Antibody variants against an Archease domain-containing protein from Planctomycetota

Target sequence: MTRRIYRFDFPAHVDIKDVQASMVLALFAVESLYGRARIRLEAGQYIDREAKSCVIDADTEVGTDLARLFTGFLSREYGDDGFRVSSVETSVRHTSQPSSATNRQASTFCD

Starting antibody, numbered sequentially along each of VH and VL: VH: EVQLVQSGAEVKKPGESLKISCKGSGYTYKYDFIHWVRQAPGQRLEWMGSIDPEDGDTAYNQKFKDRFVFSLDTSVSTAYLQISSLKAEDTAVYYCARFYLFAMDYWGQGTTVTVSS VL: DIQMTQSPSSVSASVGDRVTITCSASQGIGIRLNWYQQKPGKAPKLLIYHASTLQSGVPSRFSGSGSGTDFTLTISSLQPEDFATYYCQYGLVSSSTFGGGTKLEIK

The two are predicted to dock like this:
């Protein structure tokens, strides 16, 4: 089983608090489509201010739409070349191990 | 509903100091910023800088970095603009505004400052 | 730093006229362009945010358009109460730039 994670990286001249505001706009847009309760459960996202990066858990319908809207906002704000987007599929560790000897945590989500 | 109420007009002499207050109601500190805007008589709006009520972080237009200090008292929901060593060219109307999601959607009524001999 | 060039600096028009005011950014700003109305002795009032979205309570005769570098504010049928100065503005969390303003005078 894999989870799709969208990772966004921003250059030094971009203020991460402006990125945070764009994420809030995208969250309000998906809230209008899906309702507040689903956003709390399905719209996983995290902004790392120090690394000037953020991630969106796109493994849900809501998360996929959040990533699409956020990317659209960023493209209009910075141009397609003004930030970097990558997608990563990760395995959920609790189902991929035949034994419990490996205790891997936290890094499977970048919420 | 967001409201911003500023302190009253000031008449000062060169070299004095003043502190303008901007009391807010109906807003949160999350994703809201207080921006300060100056307008000298007959002139355009001029952005002075901002303060983040959530963490106190400030940004200044380079023109205003020396004698202008933004501050907060979150216990009374009030932002302040302090101007020291007043000059005649500081004569202007000073506004505070809420900046929310890339727009200044609510403005204080303005504080008129007159600096004259 | 982004420069905002607003034109015309003043315009005189009659009630019922269509008035268009333009604002140009020195580089692309997406849709992060706002329009404000300021009447003499009053604080500015937000009319349009994000290039084209009307603020609540603003009459529908006001409209905004544009993206990237070139933006317009249009008043479709000028009313006497529209006498004011209009400003465009590009705003970020930690910086902001206003255009020079357009003074609208009604004949």
């Amino acid at each position: 089983m894999t989870r799709r994670i969208y990772r966004f990286d921003f250059p030094a001249h971009v203020d991460i608090k402006d990125v945070q505001a764009s994420m809030v706009l995208a969250l309000f847009a998906v809230e209008s489509l899906y309702g507040r309760a689903r956003i709390r459960l399905e719209a996983g996202q995290y902004i790392d201010r120090e690394a000037k990066s953020c991630v969106i858990d796109a493994d849900t319908e809501v998360g996929t739409d959040l990533a699409r809207l956020f990317t659209g906002f960023l493209s209009r704000e910075y141009g397609d070349d003004g930030f970097r987007v990558s997608s990563v599929e990760t395995s959920v560790r609790h189902t991929s191990q035949p034994s419990s000897a490996t205790n891997r945590q936290a890094s499977t989500f970048c919420d | 509903e967001v409201q911003l109420v500023q302190s009253g007009a000031e008449v000062k002499k060169p070299g004095e100091s003043l502190k303008i207050s901007c009391k807010g109601s109906g807003y949160t500190y999350k994703y809201d910023f207080i921006h300060w805007v100056r307008q000298a008589p007959g002139q355009r709006l001029e952005w002075m800088g901002s303060i983040d009520p959530e963490d106190g972080d400030t940004a200044y237009n380079q023109k205003f970095k020396d004698r202008f200090v933004f501050s907060l008292d979150t216990s009374v929901s009030t932002a302040y603009l302090q101007i020291s060593s007043l000059k005649a060219e500081d004569t202007a109307v000073y506004y505070c505004a809420r900046f929310y999601l890339f727009a200044m959607d609510y403005w204080g009524q303005g504080t008129t400052v007159t600096v004259s001999s | 730093d982004i420069q905002m060039t607003q034109s015309p600096s003043s315009v005189s028009a009659s009630v019922g006229d269509r008035v268009t005011i333009t604002c140009s950014a020195s580089q692309g700003i997406g849709i992060r362009l706002n329009w404000y109305q300021q009447k003499p002795g009053k604080a500015p009032k937000l009319l349009i945010y994000h290039a084209s979205t009307l603020q609540s309570g603003v009459p529908s005769r006001f409209s905004g358009s544009g993206s990237g570098t070139d933006f317009t504010l249009t008043i479709s049928s000028l009313q006497p109460e529209d006498f004011a100065t209009y400003y465009c503005q590009y705003g970020l969390v930690s910086s902001s730039t206003f255009g020079g303003g357009t003074k609208l005078e009604i004949k």

All structures and effects described here are computational predictions, and none has been confirmed by experiment.

1. With VH F102L and VL I31F, L92F and S94R, the variant is predicted to bind worse than the starting design, our initial template. VH F102 packs against target D18, A21 and L25, whereas leucine only grazes A21 and L25, and neighbouring VH L101 loses A21. VL F31 adds packing on target L25 and R76, and VL F92 keeps the contact with D18. VL R94 replaces a hydrogen bond to target D15 with a salt bridge, but brings a positive charge near K17. Repulsion and looser packing may outweigh the gains.

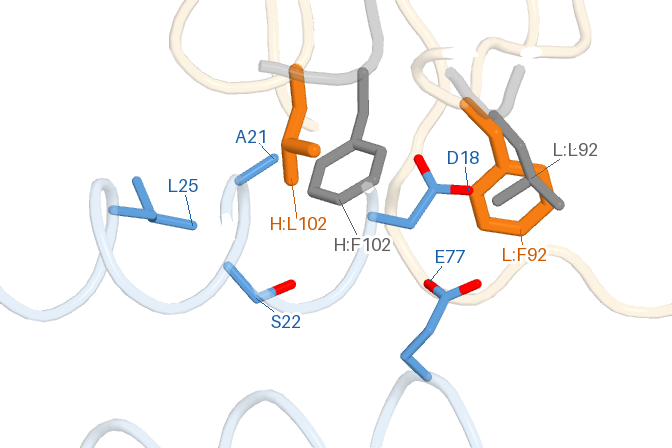
VH F102L and VL L92F near target D18, A21, S22, L25 and E77, with old side chains in gray, new ones in orange and target residues in blue. Only one of the repeated predictions is pictured each time, with dashes for its possible hydrogen bonds; the text follows the consensus of the predictions, so the two can differ.

2. Combining VH L101F with VL I29N, G30L and L92F makes predicted binding weaker. VH L101, in CDR-H3, covers a hydrophobic helical patch of target A21, V24, L25 and F28. Phenylalanine misses A21, perhaps because a flat ring fits less closely than a branched chain. VL N29 gains packing on target R76 and a hydrogen bond to E77, VL F92 also reaches E77, and VL L30 only brushes R76. The added contacts do not yield a better design.

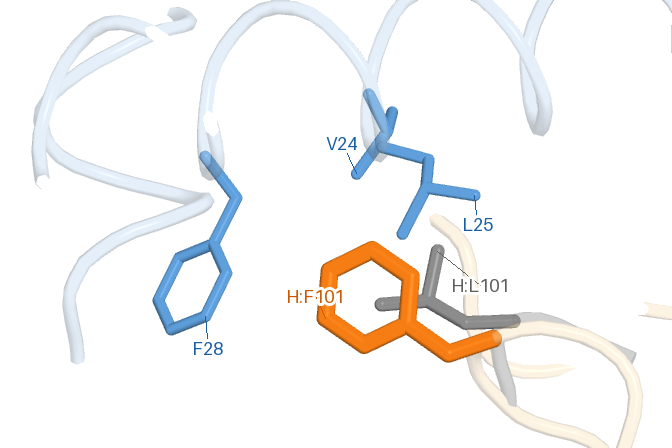
VH L101F beside target V24, L25 and F28, with the old binder laid onto the new pose.

3. For VH Y31F and L101F with VL G30S and L92I, the predicted effect is strongly negative. In the template, VH Y31 rests on target Q20 and V24, and VL L92 on D18. The variant has no reliable placement on the target, so we cannot read its contacts or blame any one mutation.

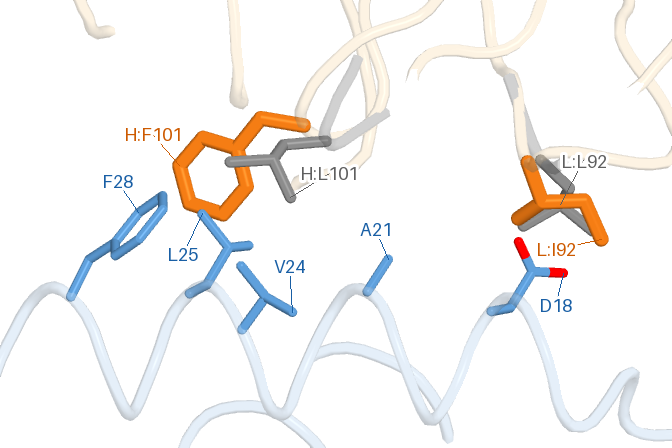
VH L101F and VL L92I overlaid on the template's pose, near target D18, A21, V24, L25 and F28.

4. VH Y100A alone is predicted to bind far worse. This CDR-H3 tyrosine makes only slight contact with target F28, yet without it the complex cannot be modelled with confidence. Its ring may support the loop that presents VH L101 and F102. A residue can matter much more than its direct contacts suggest.

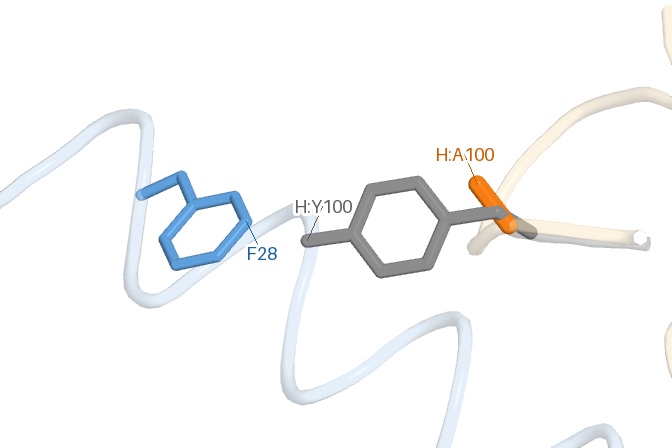
VH Y100A overlaid on the template's pose, beside target F28.

5. Predicted binding is weaker with VH F33S, VH L101T and VL I29V. VH F33 packs against target K17, and serine gives this up. The smaller, more polar VH T101 keeps only V24 of the hydrophobic patch, while VL V29 loses light contact with target R76 and E77. The pose shifts, bringing VH Y100 onto target F28 and moving VH F102 from L25 to S22. Reduced hydrophobic coverage is a plausible cause.

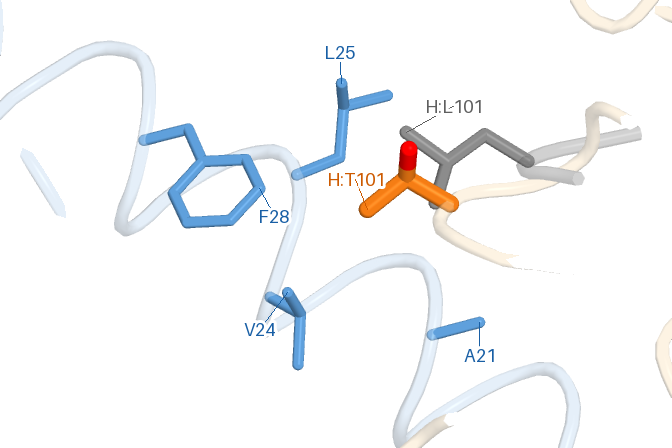
VH L101T with target A21, V24, L25 and F28.

6. The variant carrying VH D55W and Y100I with VL R32K and H50I is predicted to bind much worse, and its placement is uncertain. In the template, VH D55 forms a salt bridge with target K17, and VL H50 packs on L25. VL R32 pairs with target E77 and hydrogen-bonds to Y78. Lysine keeps that charge but offers fewer hydrogen-bonding directions. The loss of the VH Y100 ring might be enough by itself, given variant 4.

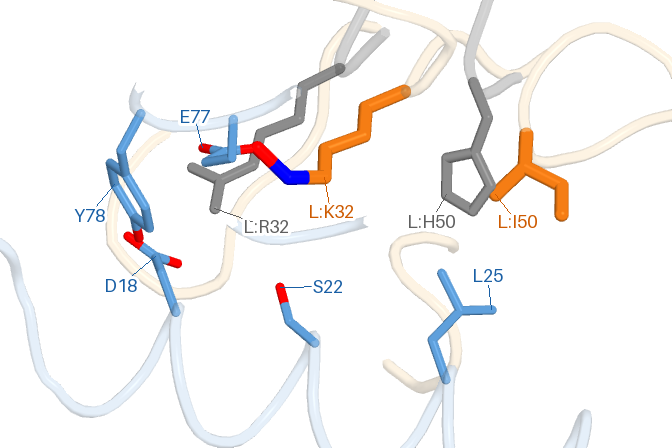
VL R32K and H50I among target D18, S22, L25, E77 and Y78.

7. VH D55E and L101I together with VL G30D and V93W have a large negative predicted effect. No dependable pose emerges. VL V93, in CDR-L3, normally lies against target K17 and D18, with its backbone hydrogen-bonded to D18. Tryptophan could crowd this close approach, and VL D30 could be repelled by target E77. The conservative VH mutations cannot be cleared either, since both alter shape.

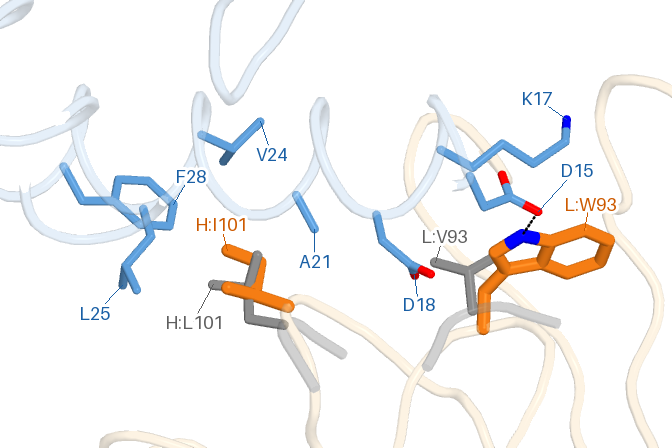
VH L101I and VL V93W with target D15, K17, D18, A21, V24, L25 and F28.

8. With VH D52Y, Y100M and F102I plus VL R32Y, predicted binding is far weaker. The mutations remove the charges that pair VH D52 with target K17 and VL R32 with target E77, along with both aromatic rings flanking VH L101. The resulting complex is too uncertain to show which loss matters most.

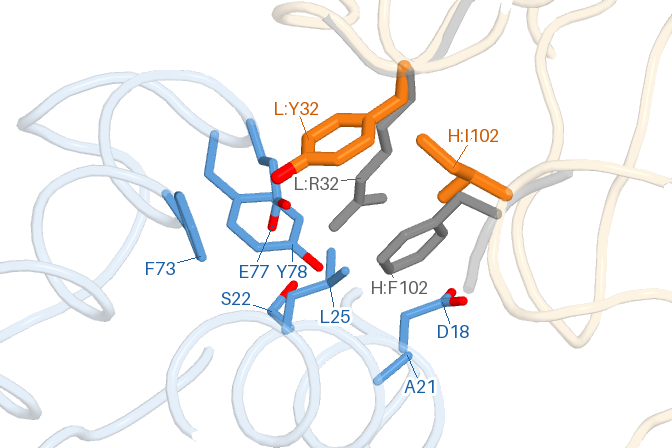
VL R32Y and VH F102I overlaid on the template's pose, near target D18, A21, S22, L25, F73, E77 and Y78.

9. VH Y31R, L101A and F102H, joined by VL V93P, give a variant predicted to bind far worse. It finds no convincing position on the target. Alanine and histidine offer less hydrophobic surface to the patch around target A21 and L25. Proline restricts the backbone and lacks an amide hydrogen, so it may disrupt the VL V93 hydrogen bond to target D18.

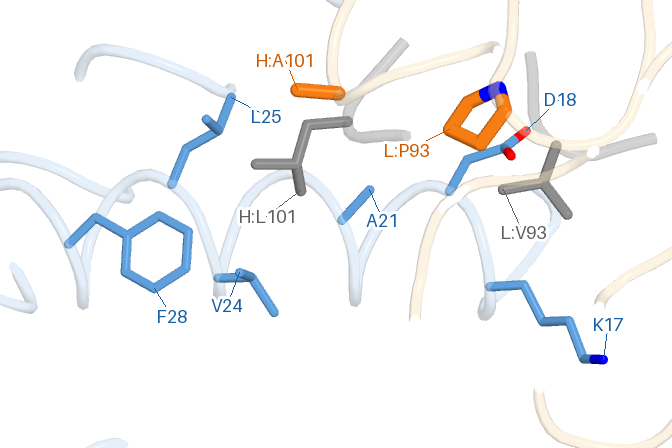
VL V93P and VH L101A with target K17, D18, A21, V24, L25 and F28.

10. The predicted effect of VH D55N, VH Y100I and VL I29V is strongly negative. Asparagine resembles aspartate in shape but cannot form its salt bridge with target K17. However, VH Y100 also loses its ring, and the pose is unresolved, as in variant 4. We therefore learn little about the charge at VH 55 itself.

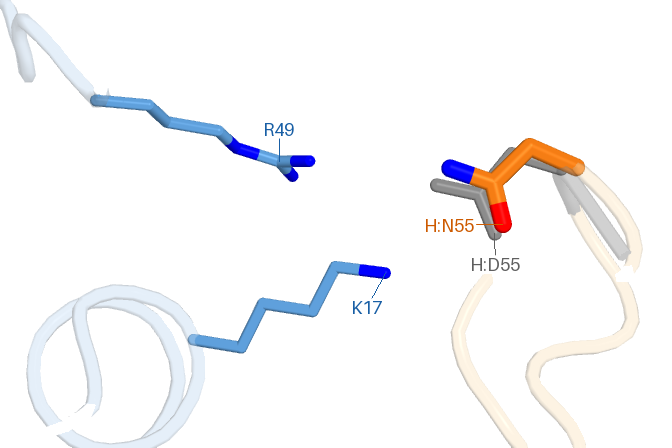
VH D55N overlaid on the template's pose, near target K17 and R49.

11. VH A103S is predicted to bind better, and this variant becomes the template. Neither alanine nor serine at this CDR-H3 position makes steady contact with the target. New hydrogen bonds appear elsewhere, from VL R32 to target S22 and from VL Y90 to target E77. The benefit seems indirect, perhaps a small adjustment in how CDR-H3 sits against VL.

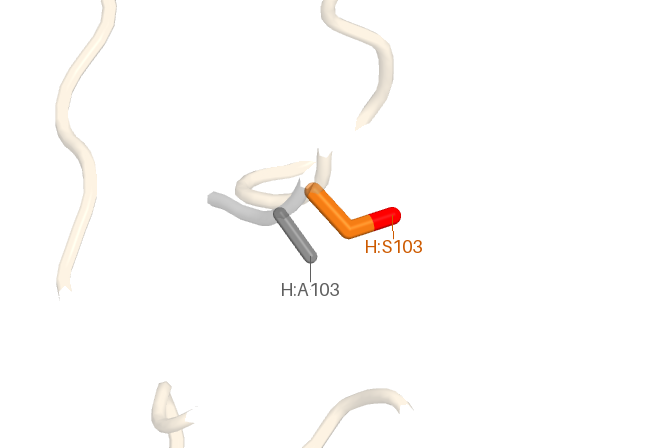
VH A103S, with no target residue close enough to be drawn.

12. Adding VH K30T, D57E and Y100Q with VL V93L makes predicted binding much weaker, and leaves no trustworthy pose. VH K30 has no steady target contact to lose, and VH E57 retains the charge that pairs with target K17. Likelier suspects are the missing ring at VH 100 and the longer VL 93 side chain beside target K17 and D18, though neither is tested separately here.

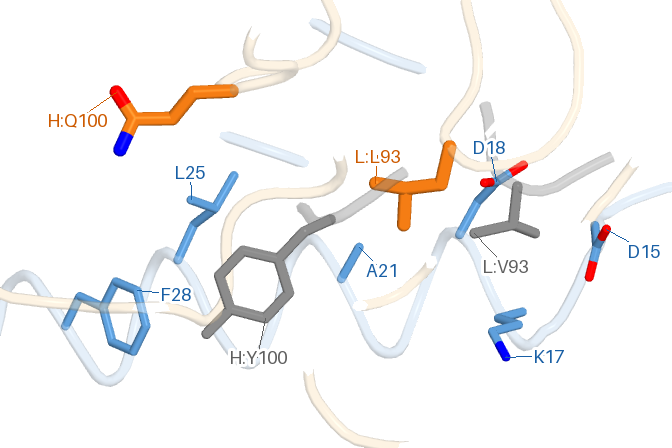
VL V93L and VH Y100Q with target D15, K17, D18, A21, L25 and F28.

13. For VH D57E, VH F102V and VL T53N, the predicted effect is positive, and all three enter the template. VH E57 preserves the salt bridge to target K17. VH V102 gives up the phenylalanine's packing and just brushes target L25, while VL 53 has no steady contact before or after. VL I31 now packs on target R76, but the hydrogen bonds gained in variant 11 disappear. These contacts do not explain the improvement, although they show that VH 102 need not be aromatic.

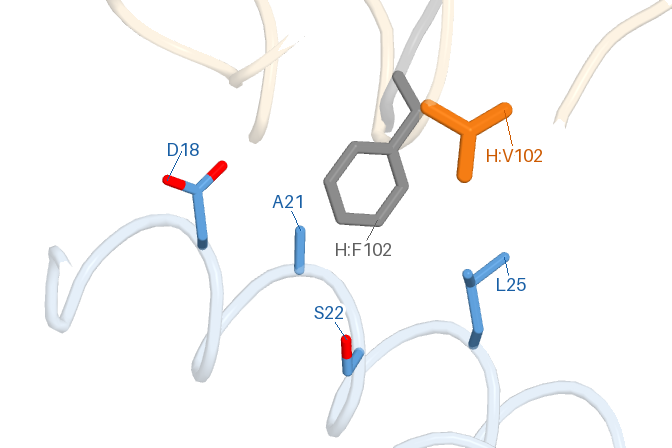
VH F102V with target D18, A21, S22 and L25.

14. With VL H50W as its only mutation, the variant is predicted to bind far worse. In the current template this CDR-L2 histidine only grazes target E77. Tryptophan packs on both L25 and E77, while VH L101 loses target F28. The larger ring may disturb the fit of the surrounding loops, but the contacts alone hardly account for so large a penalty.

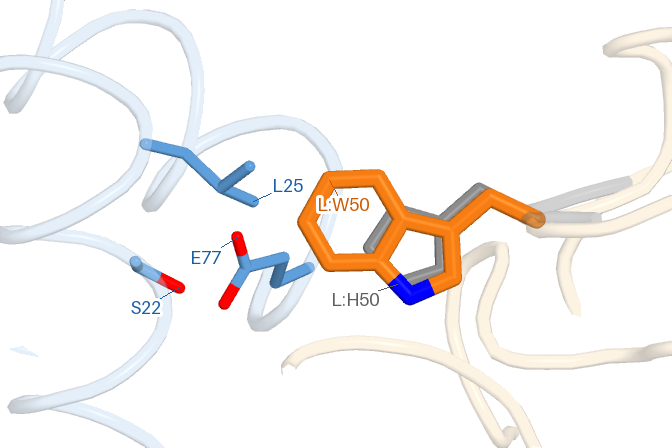
VL H50W with target S22, L25 and E77.

15. Predicted binding is far weaker when VH L101F accompanies VL G30L, L92G and V93Y. The variant cannot be placed with any assurance. Glycine removes the VL L92 side chain that packs on target D18 and may loosen CDR-L3, while tyrosine adds bulk beside K17 and D18. VH L101F and VL G30L also appear in variant 2, again among other mutations.

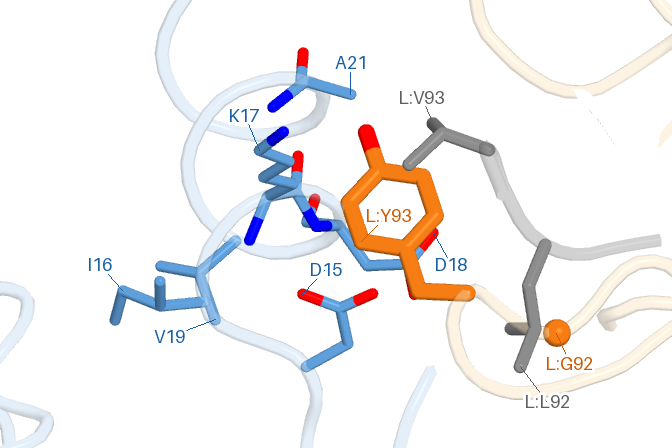
VL V93Y and L92G overlaid on the template's pose, near target D15, I16, K17, D18, V19 and A21.

16. The combination of VH Y31H, D32N and Y100W with VL I31E is predicted to bind better and becomes the template. VL E31 keeps the isoleucine's packing on target R76 and adds a salt bridge, despite the like charge of nearby E77. VH W100 retains an aromatic ring and light contact with target F28. VH H31 gives up target V24, and VH 32 still has no steady contact. The pose shifts, so that VL G30 forms a backbone-to-backbone hydrogen bond with target R76, and VL R32 hydrogen-bonds to S22 and the D18 backbone. Meanwhile VH D55 and E57 release target K17, and VH L101 leaves F28. The new VL contacts may outweigh these losses, but no single mutation can take the credit.

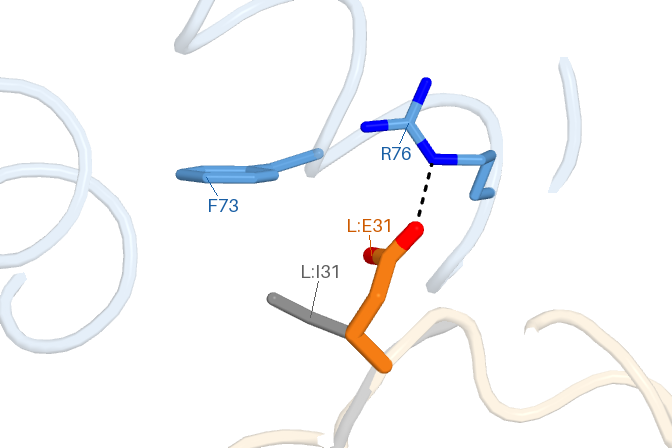
VL I31E beside target F73 and R76, with the old binder laid onto the new pose.

17. VH D52T on its own has a large negative predicted effect. In the template, this CDR-H2 aspartate holds the salt bridge to target K17 that VH D55 and E57 have given up. Neutral threonine cannot replace it, and the pose becomes unreliable. The charge pair probably anchors this side of the interface.

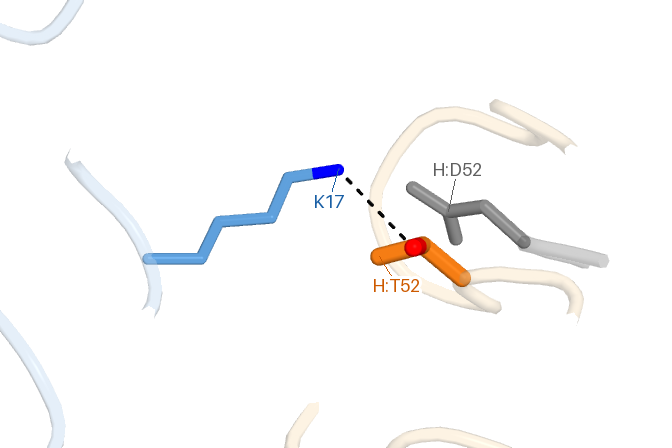
VH D52T beside target K17.

18. With VH F33E and VL E31D and V93R, the variant is predicted to bind much worse, with no credible pose. VH E33 could attract target K17 but sacrifices the ring that packs against it. The shorter VL D31 may reach target R76 poorly. VL R93 puts a long, charged chain where valine fits against target D15, K17 and D18. Any of these could contribute.

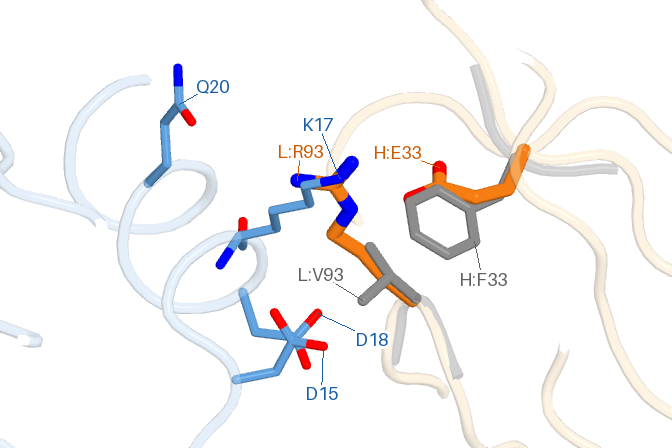
VL V93R and VH F33E overlaid on the template's pose, near target D15, K17, D18 and Q20.

The best design is variant 16, which is predicted to bind far better than the start and has a confidently modelled interface. It carries VH Y31H, D32N, D57E, Y100W, F102V and A103S, with VL I31E and T53N.

Final sequence: VH: EVQLVQSGAEVKKPGESLKISCKGSGYTYKHNFIHWVRQAPGQRLEWMGSIDPEDGETAYNQKFKDRFVFSLDTSVSTAYLQISSLKAEDTAVYYCARFWLVSMDYWGQGTTVTVSS VL: DIQMTQSPSSVSASVGDRVTITCSASQGIGERLNWYQQKPGKAPKLLIYHASNLQSGVPSRFSGSGSGTDFTLTISSLQPEDFATYYCQYGLVSSSTFGGGTKLEIK

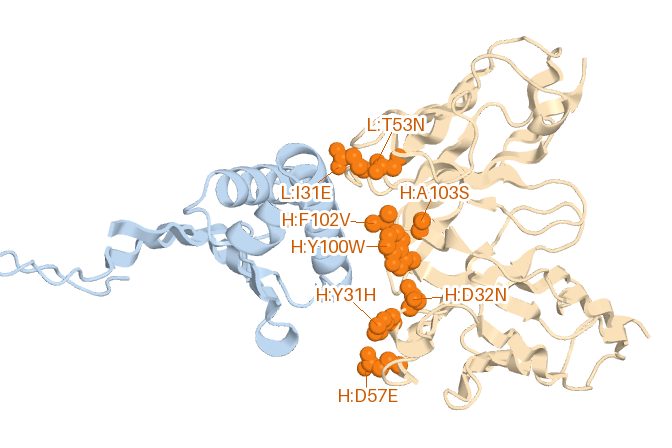
The final complex, with the target in pale blue, the binder in pale orange and side chains that differ from the start as orange spheres.

On this largely helical site, the predictions favor hydrophobic packing flanked by matched charges. VH L101 covers target A21, V24 and L25, and VL H50 packs on L25 and F73. Target K17 takes an acidic partner at VH 52 and an aromatic neighbour at VH 33, while VH E54 pairs with target R49. In CDR-L1, glycine at VL 30 and glutamate at VL 31 engage target R76, and arginine at VL 32 links D18, S22 and E77. VL L92 and V93 fit closely around target D18.

The clearest warnings come from single mutations. The predictions favor keeping the acid at VH 52, avoiding tryptophan at VL 50, and retaining a large aromatic side chain at VH 100, where every non-aromatic variant fares far worse. They also favor leaving VH L101 and VL R32, L92 and V93 unchanged, although these are only ever mutated in combination. There is more freedom at VH 31, 57 and 102, and serine is preferred to alanine at VH 103 even without a steady target contact.